# A helical minibinder against calcium and integrin-binding family member 2

The starting design is a 90-residue helical minibinder that lays its third and fourth helices against the target, calcium and integrin-binding family member 2. All structures and changes in binding described here are computed predictions, not measurements.

Target sequence: MGNKQTIFTDEQLDAYQDCTFFTRKEILRLHGRYYEMAPNVVPMDYTKDPDVKLPMQLIINMPELKENPFKERIVSSFSEDGEGSLSFNDFVDMFSVLSEMAPRELKAIYAFKIYDFNTDNFICKADLEKTLNKLTKEELTEEEITLVCEKVIEEADMDGDGKLGFADFENMISKAPDFLSTFHIRI

Starting design: SSRAEELKRLLERFRRENGANSEAWQLLKKVMVEVMEENEGKGISLQEFQRQTYRTLLRKYLDDDPVAIIFNAFQNVMPLFRELRKFFAQ

Predicted structure:
Amino acid sequence: MGNKQTIFTDEQLDAYQDCTFFTRKEILRLHGRYYEMAPNVVPMDYTKDPDVKLPMQLIINMPELKENPFKERIVSSFSEDGEGSLSFNDFVDMFSVLSEMAPRELKAIYAFKIYDFNTDNFICKADLEKTLNKLTKEELTEEEITLVCEKVIEEADMDGDGKLGFADFENMISKAPDFLSTFHIRI
Amino acid sequence: SSRAEELKRLLERFRRENGANSEAWQLLKKVMVEVMEENEGKGISLQEFQRQTYRTLLRKYLDDDPVAIIFNAFQNVMPLFRELRKFFAQ
């Protein structure tokens, strides 16, 4: 009998469309990508809402993430269980926020989280140094890194406390209109 | 044609397909072409090309441009990685 017909119910696809920026066709494509990463674990049939998660190690090796120096930070920020594994819902949410259709404000929130390595809701000099080292694949010296980071704080820290709040960060990226394009993923 | 001209065409094609036309993109494109021209015929690796690109941005442009532009130029290398890997594999 035809087992190729139903991956999701219409109600499931409607729910994905309501809470993501994707069409039904794109949701089905994402399922195919998720399935292909572990076909012995991920079921073809999702109508019963299976409880499957894939480990970070599989996710970060996707072509869309493999060259991204923040790939671990990206995946962990979408992992609902906090362990770095992604359910299919987590996987769809990640691609939805990273898609070109996601509004700038949403992307800025996630970019700020990704750069906030110590999770204190500020980007301090140490966070900036770590960010820049990752962006440049550790090809710059400590002295070169510090020089750039000191200039970032000098120019972006509006209240002079030596660290960037979300408002400081948003103001800085407004001066570079395609700043957030580095967090785009095309499916 | 030279490798620098091939790179310039790749970067322009990427710009059109992705709508990248900011000051940071223009600076990054300028710097990448400069680095390739300086290394024409030397067979530099992708890693060395990236290193020289970042250092050129730092040494020549950090003091002349707003920091947001420089920082964004560093970030704009990221979406190019797949295309650059293909380019340097040739």
């Amino acid at each position: 009998m035809g087992n190729k017909q139903t991956i999701f119910t219409d109600e499931q696809l409607d729910a994905y469309q309501d809470c993501t920026f994707f069409t039904r066709k794109e949701i089905l494509r994402l399922h195919g990508r998720y399935y292909e990463m572990a076909p012995n674990v991920v079921p073809m049939d999702y109508t019963k809402d299976p409880d499957v998660k894939l480990p970070m190690q599989l996710i970060i090796n996707m072509p869309e993430l493999k060259e991204n120096p923040f790939k671990e930070r990206i995946v962990s920020s979408f992992s609902e269980d906090g362990e770095g594994s992604l359910s299919f819902n987590d996987f769809v949410d990640m691609f939805s926020v990273l898609s070109e259709m996601a509004p700038r404000e949403l992307k800025a929130i996630y970019a700020f989280k990704i750069y906030d390595f110590n999770t204190d809701n500020f980007i301090c000099k140490a966070d900036l140094e770590k960010t820049l080292n990752k962006l440049t694949k550790e090809e710059l010296t400590e002295e070169e890194i510090t020089l750039v980071c000191e200039k970032v704080i000098e120019e972006a820290d509006m209240d002079g406390d030596g660290k960037l709040g979300f408002a400081d960060f948003e103001n800085m990226i407004s001066k570079a209109p395609d700043f957030l394009s580095t967090f785009h993923i095309r499916i | 044609s030279s490798r620098a001209e091939e790179l310039k065409r790749l970067l322009e094609r990427f710009r059109r397909e992705n709508g990248a036309n900011s000051e940071a993109w223009q600076l990054l494109k300028k710097v990448m072409v400069e680095v390739m021209e300086e290394n024409e015929g030397k067979g530099i690796s992708l890693q060395e090309f990236q290193r020289q690109t970042y250092r050129t941005l730092l040494r020549k442009y950090l003091d002349d441009d707003p920091v947001a532009i420089i920082f964004n130029a560093f970030q704009n290398v990221m979406p190019l990685f797949r295309e650059l890997r293909k380019f340097f594999a040739q």

The centre of the interface is hydrophobic. From binder helix 4, Phe71 sits among target Thr131, Leu132, Leu135, Met172 and Phe179, with the binder's Val67, Phe74 and Gln75 alongside. From helix 3, Tyr54, Leu58 and Leu62 cover a strip that includes target Leu140, Leu147 and Val148. Around the rim, binder Arg51, Arg55 and Arg85 form salt bridges with target Glu139, Glu144 and Glu67, respectively.

Each mutant is built on, and compared with, the baseline, meaning the best design so far.

## 1. Arg55Lys

Arg55Lys is predicted to make the design a looser binder than the baseline. Arg55 pairs with target Glu144, and although lysine keeps the charge, it may not match the reach and hydrogen-bonding geometry of the guanidinium group. The mutant cannot be placed reliably, so its contacts are unknown. Arginine stays.

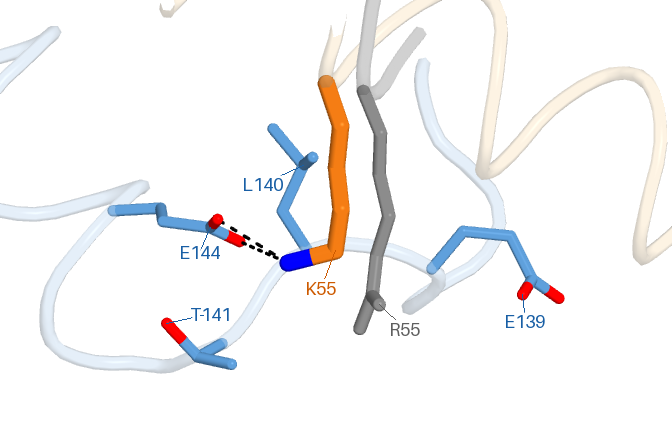
Arg55Lys, with the old side chain in gray, the new one in orange, and target Glu139, Leu140, Thr141 and Glu144 in blue. The close-ups each come from a single predicted structure, whose polar contacts are dashed; the description keeps to bonds found in a majority of the models.

## 2. Pro66Ser and Val67Ile

With Pro66Ser and Val67Ile, the modelled interaction is severely undermined. In the baseline, Pro66 only grazes target Glu155, while Val67 nestles against target Lys151, Val152 and Glu155, hydrogen-bonding to the last through its backbone. Serine may slacken the loop, or isoleucine may crowd the site; with no dependable pose, we cannot tell. Neither is kept.

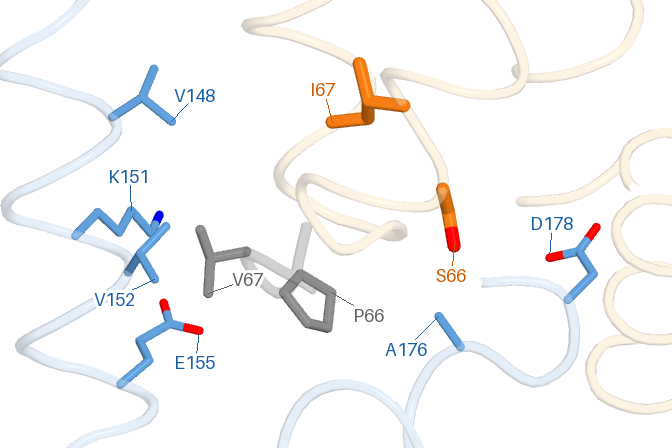
Pro66Ser and Val67Ile, overlaid on the baseline pose, near target Lys151, Val152 and Glu155.

## 3. Asn21Glu, Arg55Glu and Arg59His

For predicted binding, the combination of Asn21Glu, Arg55Glu and Arg59His is highly detrimental. Besides Arg55's bridge to target Glu144, binder Arg59 brushes that glutamate and binder Asn21 brushes target Asp178. All three substitutions shift the charge negative beside acidic residues, so repulsion is plausible, though no clear complex emerges. The baseline stands.

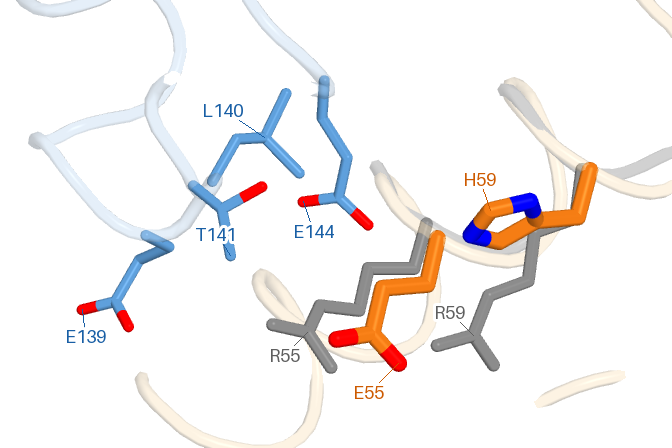
Arg55Glu and Arg59His, superimposed on the baseline pose, with target Glu139, Leu140 and Glu144.

## 4. Leu62Glu and Asn72Leu

Leu62Glu and Asn72Leu are expected to give a much looser binder. Leu62 lies on target Leu147, Val148 and Lys151, and Asn72 on target Ala176 and Phe179. The mutant's placement is uncertain. A carboxylate on a greasy patch is the likelier problem, but this pair cannot separate the two effects. Both are dropped.

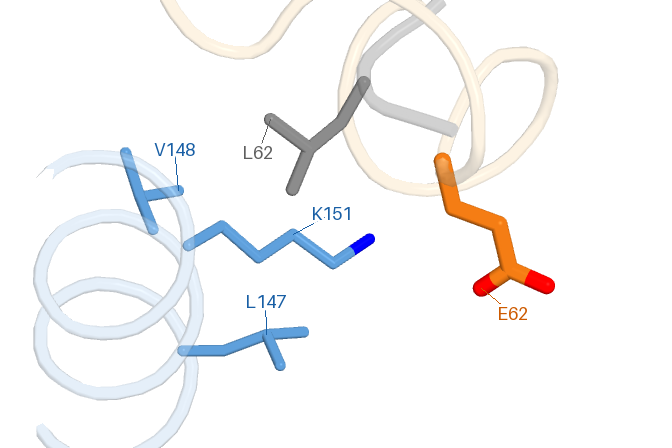
Leu62Glu beside target Leu147, Val148 and Lys151.

## 5. Pro66Arg

Pro66Arg undermines the predicted interaction. An arginine here could in principle reach target Glu155, which the proline hardly meets, but no trustworthy pose supports such a bridge. Proline's contribution may instead be to stiffen the loop entering helix 4, and it is retained.

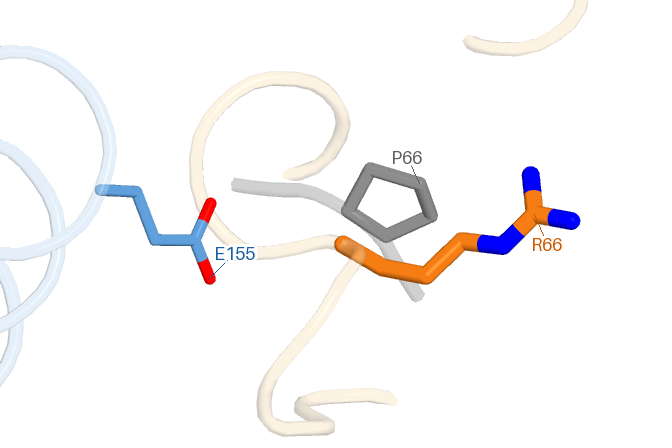
Pro66Arg next to target Glu155.

## 6. Leu58Lys

As far as modelled binding goes, Leu58Lys is strongly detrimental. Leu58 rests against target Glu144 and Val148. Lysine might seem a partner for the glutamate, but the cost of partly burying its charge probably outweighs any pairing. The mutant has no well-defined position on the target and is set aside.

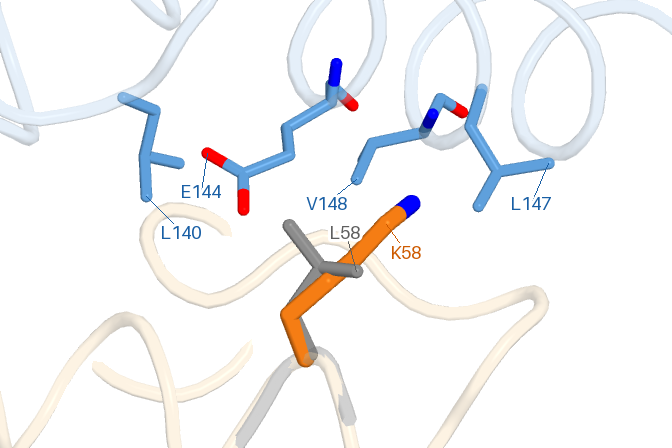
Leu58Lys, laid over the baseline pose, among target Leu140, Glu144, Leu147 and Val148.

## 7. Leu62Gln, Asn72Tyr and Phe81Met

Leu62Gln, Asn72Tyr and Phe81Met are predicted to loosen binding greatly. Glutamine brings a polar group to target Leu147 and Val148, tyrosine adds bulk by target Ala176 and Phe179, and methionine replaces a ring lying on target Glu67 and Lys137. Any could contribute, and the new contacts are unresolved. None carries forward.

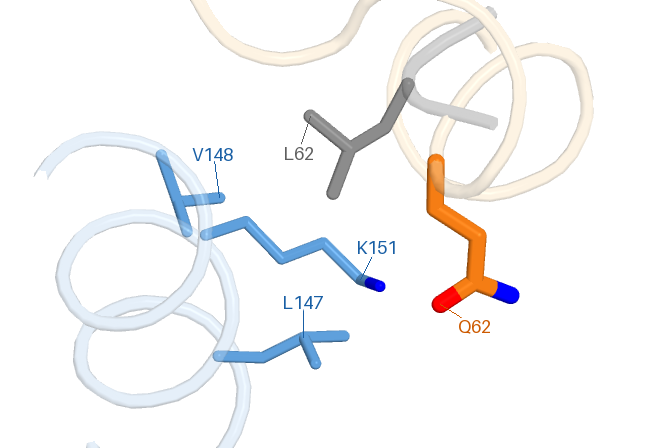
Leu62Gln with target Leu147, Val148 and Lys151.

## 8. Val67Arg

Owing to Val67Arg, the computed interaction is weakened. Valine fits compactly against target Val152, between target Lys151 and Glu155. Arginine could complement the glutamate, but is probably too long for the site and brings positive charge toward the lysine. No convincing arrangement is found, and valine remains.

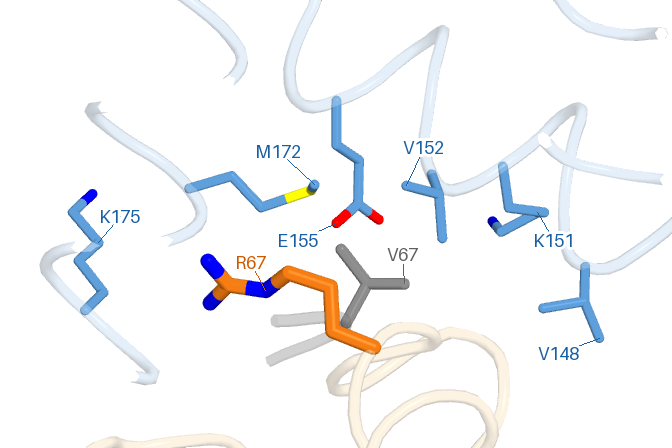
Val67Arg near target Lys151, Val152, Glu155 and Met172.

## 9. Ser22Arg, Phe71Leu and Gln75Met

Together, Ser22Arg, Phe71Leu and Gln75Met are detrimental to predicted binding. Ser22 hydrogen-bonds to target Asp178 and Gln75 to target Tyr115, while Phe71 fills the central hydrophobic site. Losing either bond or shrinking the ring could explain the result, but the mutant docks too uncertainly to say. The baseline is unchanged.

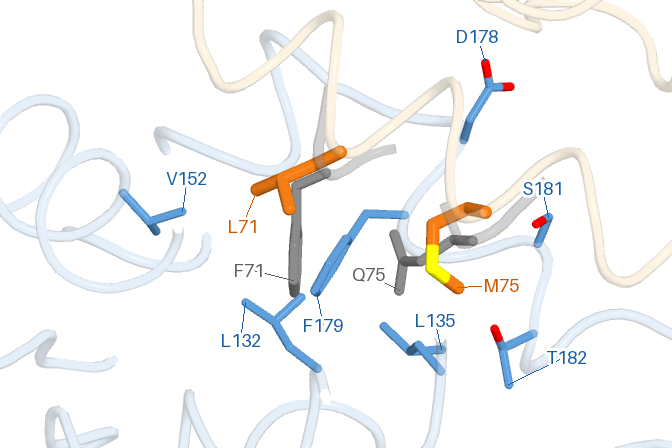
Phe71Leu and Gln75Met with target Leu132, Leu135, Phe179 and Thr182.

## 10. Leu62Glu and Gln75Ser

Leu62Glu with Gln75Ser makes a far looser binder in the prediction. Glutamate again replaces the leucine covering target Leu147 and Val148. Serine is probably too short to reach target Tyr115 or lie along target Leu135 and Phe179 as glutamine does. There is no reliable complex to inspect, and both are discarded.

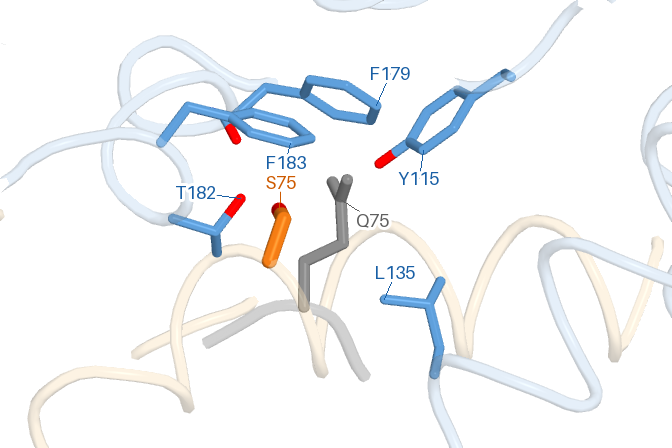
Gln75Ser, overlaid on the baseline pose, with target Tyr115, Leu135 and Phe179.

## 11. Leu62Glu

With Leu62Glu alone, the modelled interaction is badly undermined. This substitution is therefore enough to account for the large losses in mutants 4 and 10, without clearing its partners there. Although the pose is undefined, the likely lesson is that nearby target Lys151 cannot compensate for a charge against target Leu147 and Val148. Leucine stays.

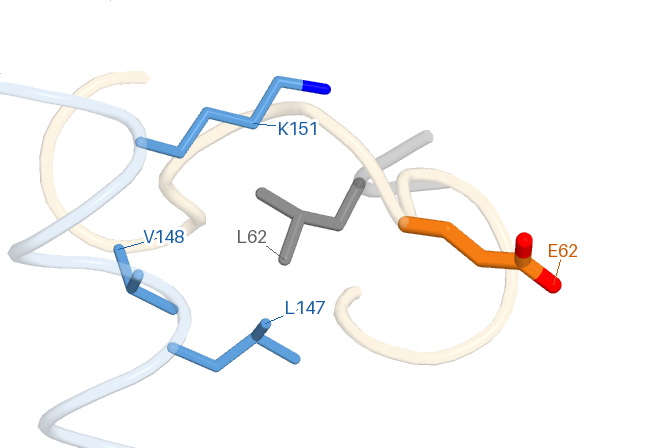
Leu62Glu, superimposed on the baseline pose, beside target Leu147, Val148 and Lys151.

## 12. Arg51Asn and Tyr54Leu

Arg51Asn and Tyr54Leu are very detrimental to expected binding. Arg51 bridges to target Glu139, while Tyr54 lies over target Thr136 and Leu140 and hydrogen-bonds to the backbone of target Leu135. Asparagine lacks the charge and leucine the hydroxyl, so both polar links are presumably lost, though the mutant's position is unclear. Neither is adopted.

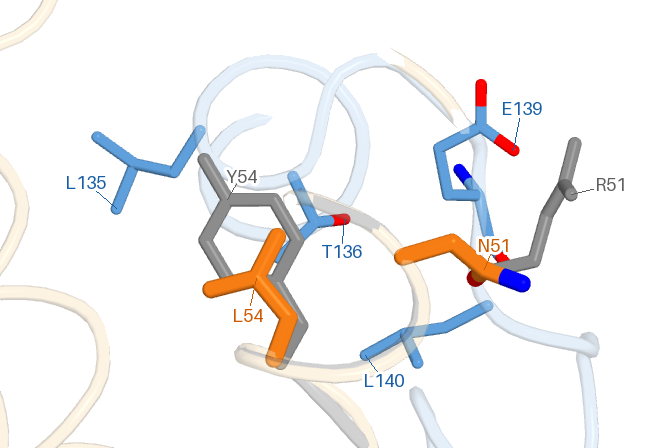
Arg51Asn and Tyr54Leu, laid over the baseline pose, with target Leu135, Thr136, Glu139 and Leu140.

## 13. Ser22Lys, Leu58Val and Phe81Glu

Ser22Lys, Leu58Val and Phe81Glu are predicted to make a tighter binder. Val58 keeps leucine's contacts with target Glu144 and Val148 and adds target Leu140. Glu81 forms a salt bridge with target Lys137, despite sitting near the like-charged target Glu67. Lys22 gives up serine's hydrogen bond to target Asp178.

Elsewhere, binder Asn72 now touches target Asp178, and binder Gln75 hydrogen-bonds to the backbone of target Phe179. No single substitution can be credited, and all three enter the baseline.

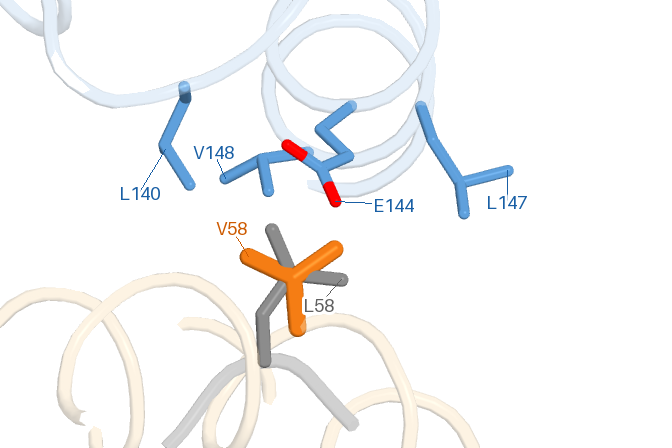
Leu58Val among target Leu140, Glu144, Leu147 and Val148.

## 14. Phe71Leu and Glu81Leu

Under Phe71Leu and Glu81Leu, the computed interaction is sharply weakened. Leucine at 81 cannot bridge to target Lys137, and leucine at 71 may fit target Leu132, Leu135 and Phe179 less well than the ring. The effects cannot be separated, and no firm pose results. Mutant 13 remains the baseline.

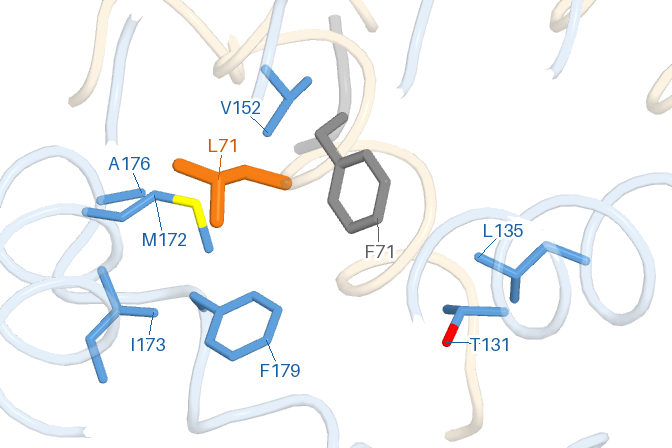
Phe71Leu with target Thr131, Leu135, Met172 and Phe179.

## 15. Arg15Met

For predicted binding, Arg15Met is highly beneficial. Neither side chain at this helix 1 position makes a lasting contact with the target. Elsewhere, binder Pro66, Val67 and Phe71 gain contacts with target Lys175, Met172 and Thr131, respectively, and binder Arg85 no longer sits near the like-charged target Lys137. The recently added contacts of binder Asn72 and Gln75 disappear.

Direct contacts do not explain so large a gain; methionine may alter how the binder's own helices settle. It joins the baseline.

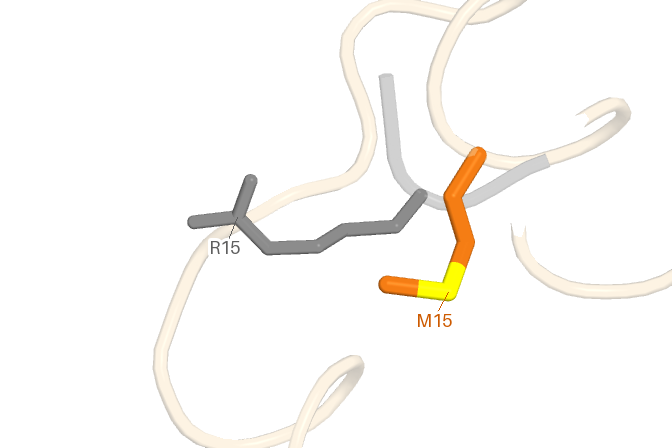
Arg15Met, with no target residue close enough to be drawn.

## 16. Asp65Tyr and Phe71Ile

Asp65Tyr and Phe71Ile are expected to tighten binding relative to the baseline. In the loop, Tyr65 only skims target Lys151 and Glu155, as aspartate does. Ile71 holds on to target Leu132 and Phe179 but loses Thr131 and Leu135, and binder Phe74 also parts from target Leu135. The contacts leave the gain unexplained, and either substitution could be responsible. Both carry forward.

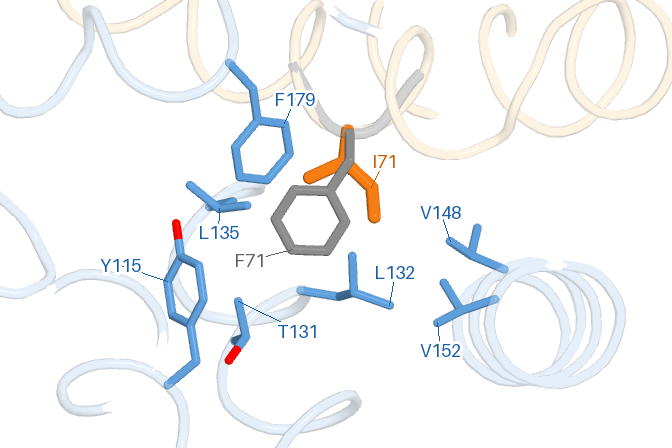
Phe71Ile among target Thr131, Leu132, Leu135 and Phe179.

## 17. Phe14Tyr and Gln50Leu

With Phe14Tyr and Gln50Leu, the modelled interaction is essentially undisturbed. Binder position 14 has no persistent target contact with either ring, and position 50 only grazes target Lys137 before and after. Binder Phe74 regains target Leu135 without evident benefit. Neither substitution is kept.

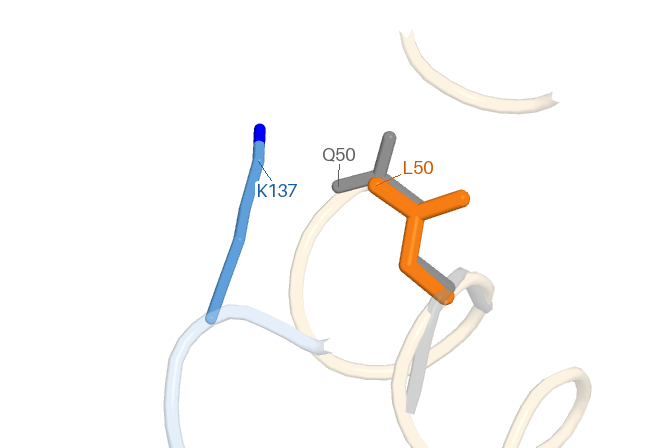
Gln50Leu beside target Lys137.

## 18. Ile69Met

As far as predicted binding goes, Ile69Met is neutral. Isoleucine leans from helix 4 onto target Ala176, whereas methionine merely brushes target Lys175 and Ala176, which suggests this peripheral contact contributes little. The baseline keeps isoleucine.

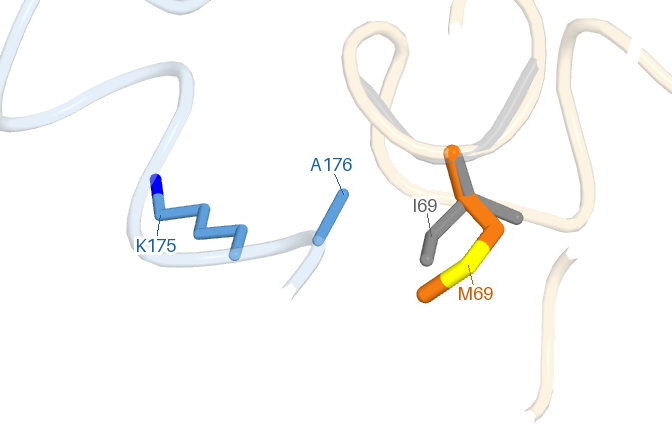
Ile69Met near target Lys175 and Ala176.

## The final design and what the target wants

The best design is mutant 16, carrying Arg15Met, Ser22Lys, Leu58Val, Asp65Tyr, Phe71Ile and Phe81Glu. It is predicted to bind far better than the starting design, with a well-defined interface.

Final design: SSRAEELKRLLERFMRENGANKEAWQLLKKVMVEVMEENEGKGISLQEFQRQTYRTLVRKYLDDYPVAIIINAFQNVMPLERELRKFFAQ

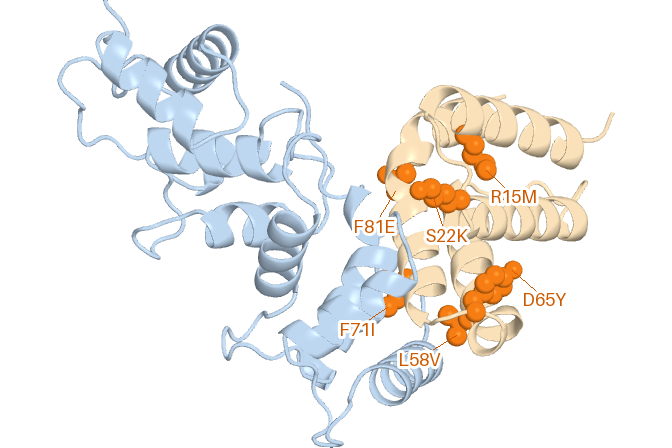
The whole final complex, with the target in pale blue, the binder in pale orange, and side chains that differ from the start as orange spheres.

The predictions favor a hydrophobic face across binder helices 3 and 4. Tyr54, Val58 and Leu62 cover target Leu140, Leu147 and Val148, a compact Val67 meets target Val152 and Met172, and Ile71 and Phe74 sit on target Leu132. Position 71 need not be aromatic, although leucine there appears only in losing combinations. Binder Asn72 and Gln75 lie against target Phe179, with the glutamine also hydrogen-bonding to target Tyr115.

At the rim, they favor complementary charges: arginine over lysine at binder position 55 for target Glu144 and, less certainly, Glu81 for target Lys137. They also favor keeping the binder's loop residue Pro66, and methionine over arginine at position 15, outside the interface.

The clearest thing to avoid is charge within the binder's hydrophobic face. Lysine at 58, glutamate at 62 and arginine at 67 each weaken predicted binding on their own, even though each has an oppositely charged target residue nearby.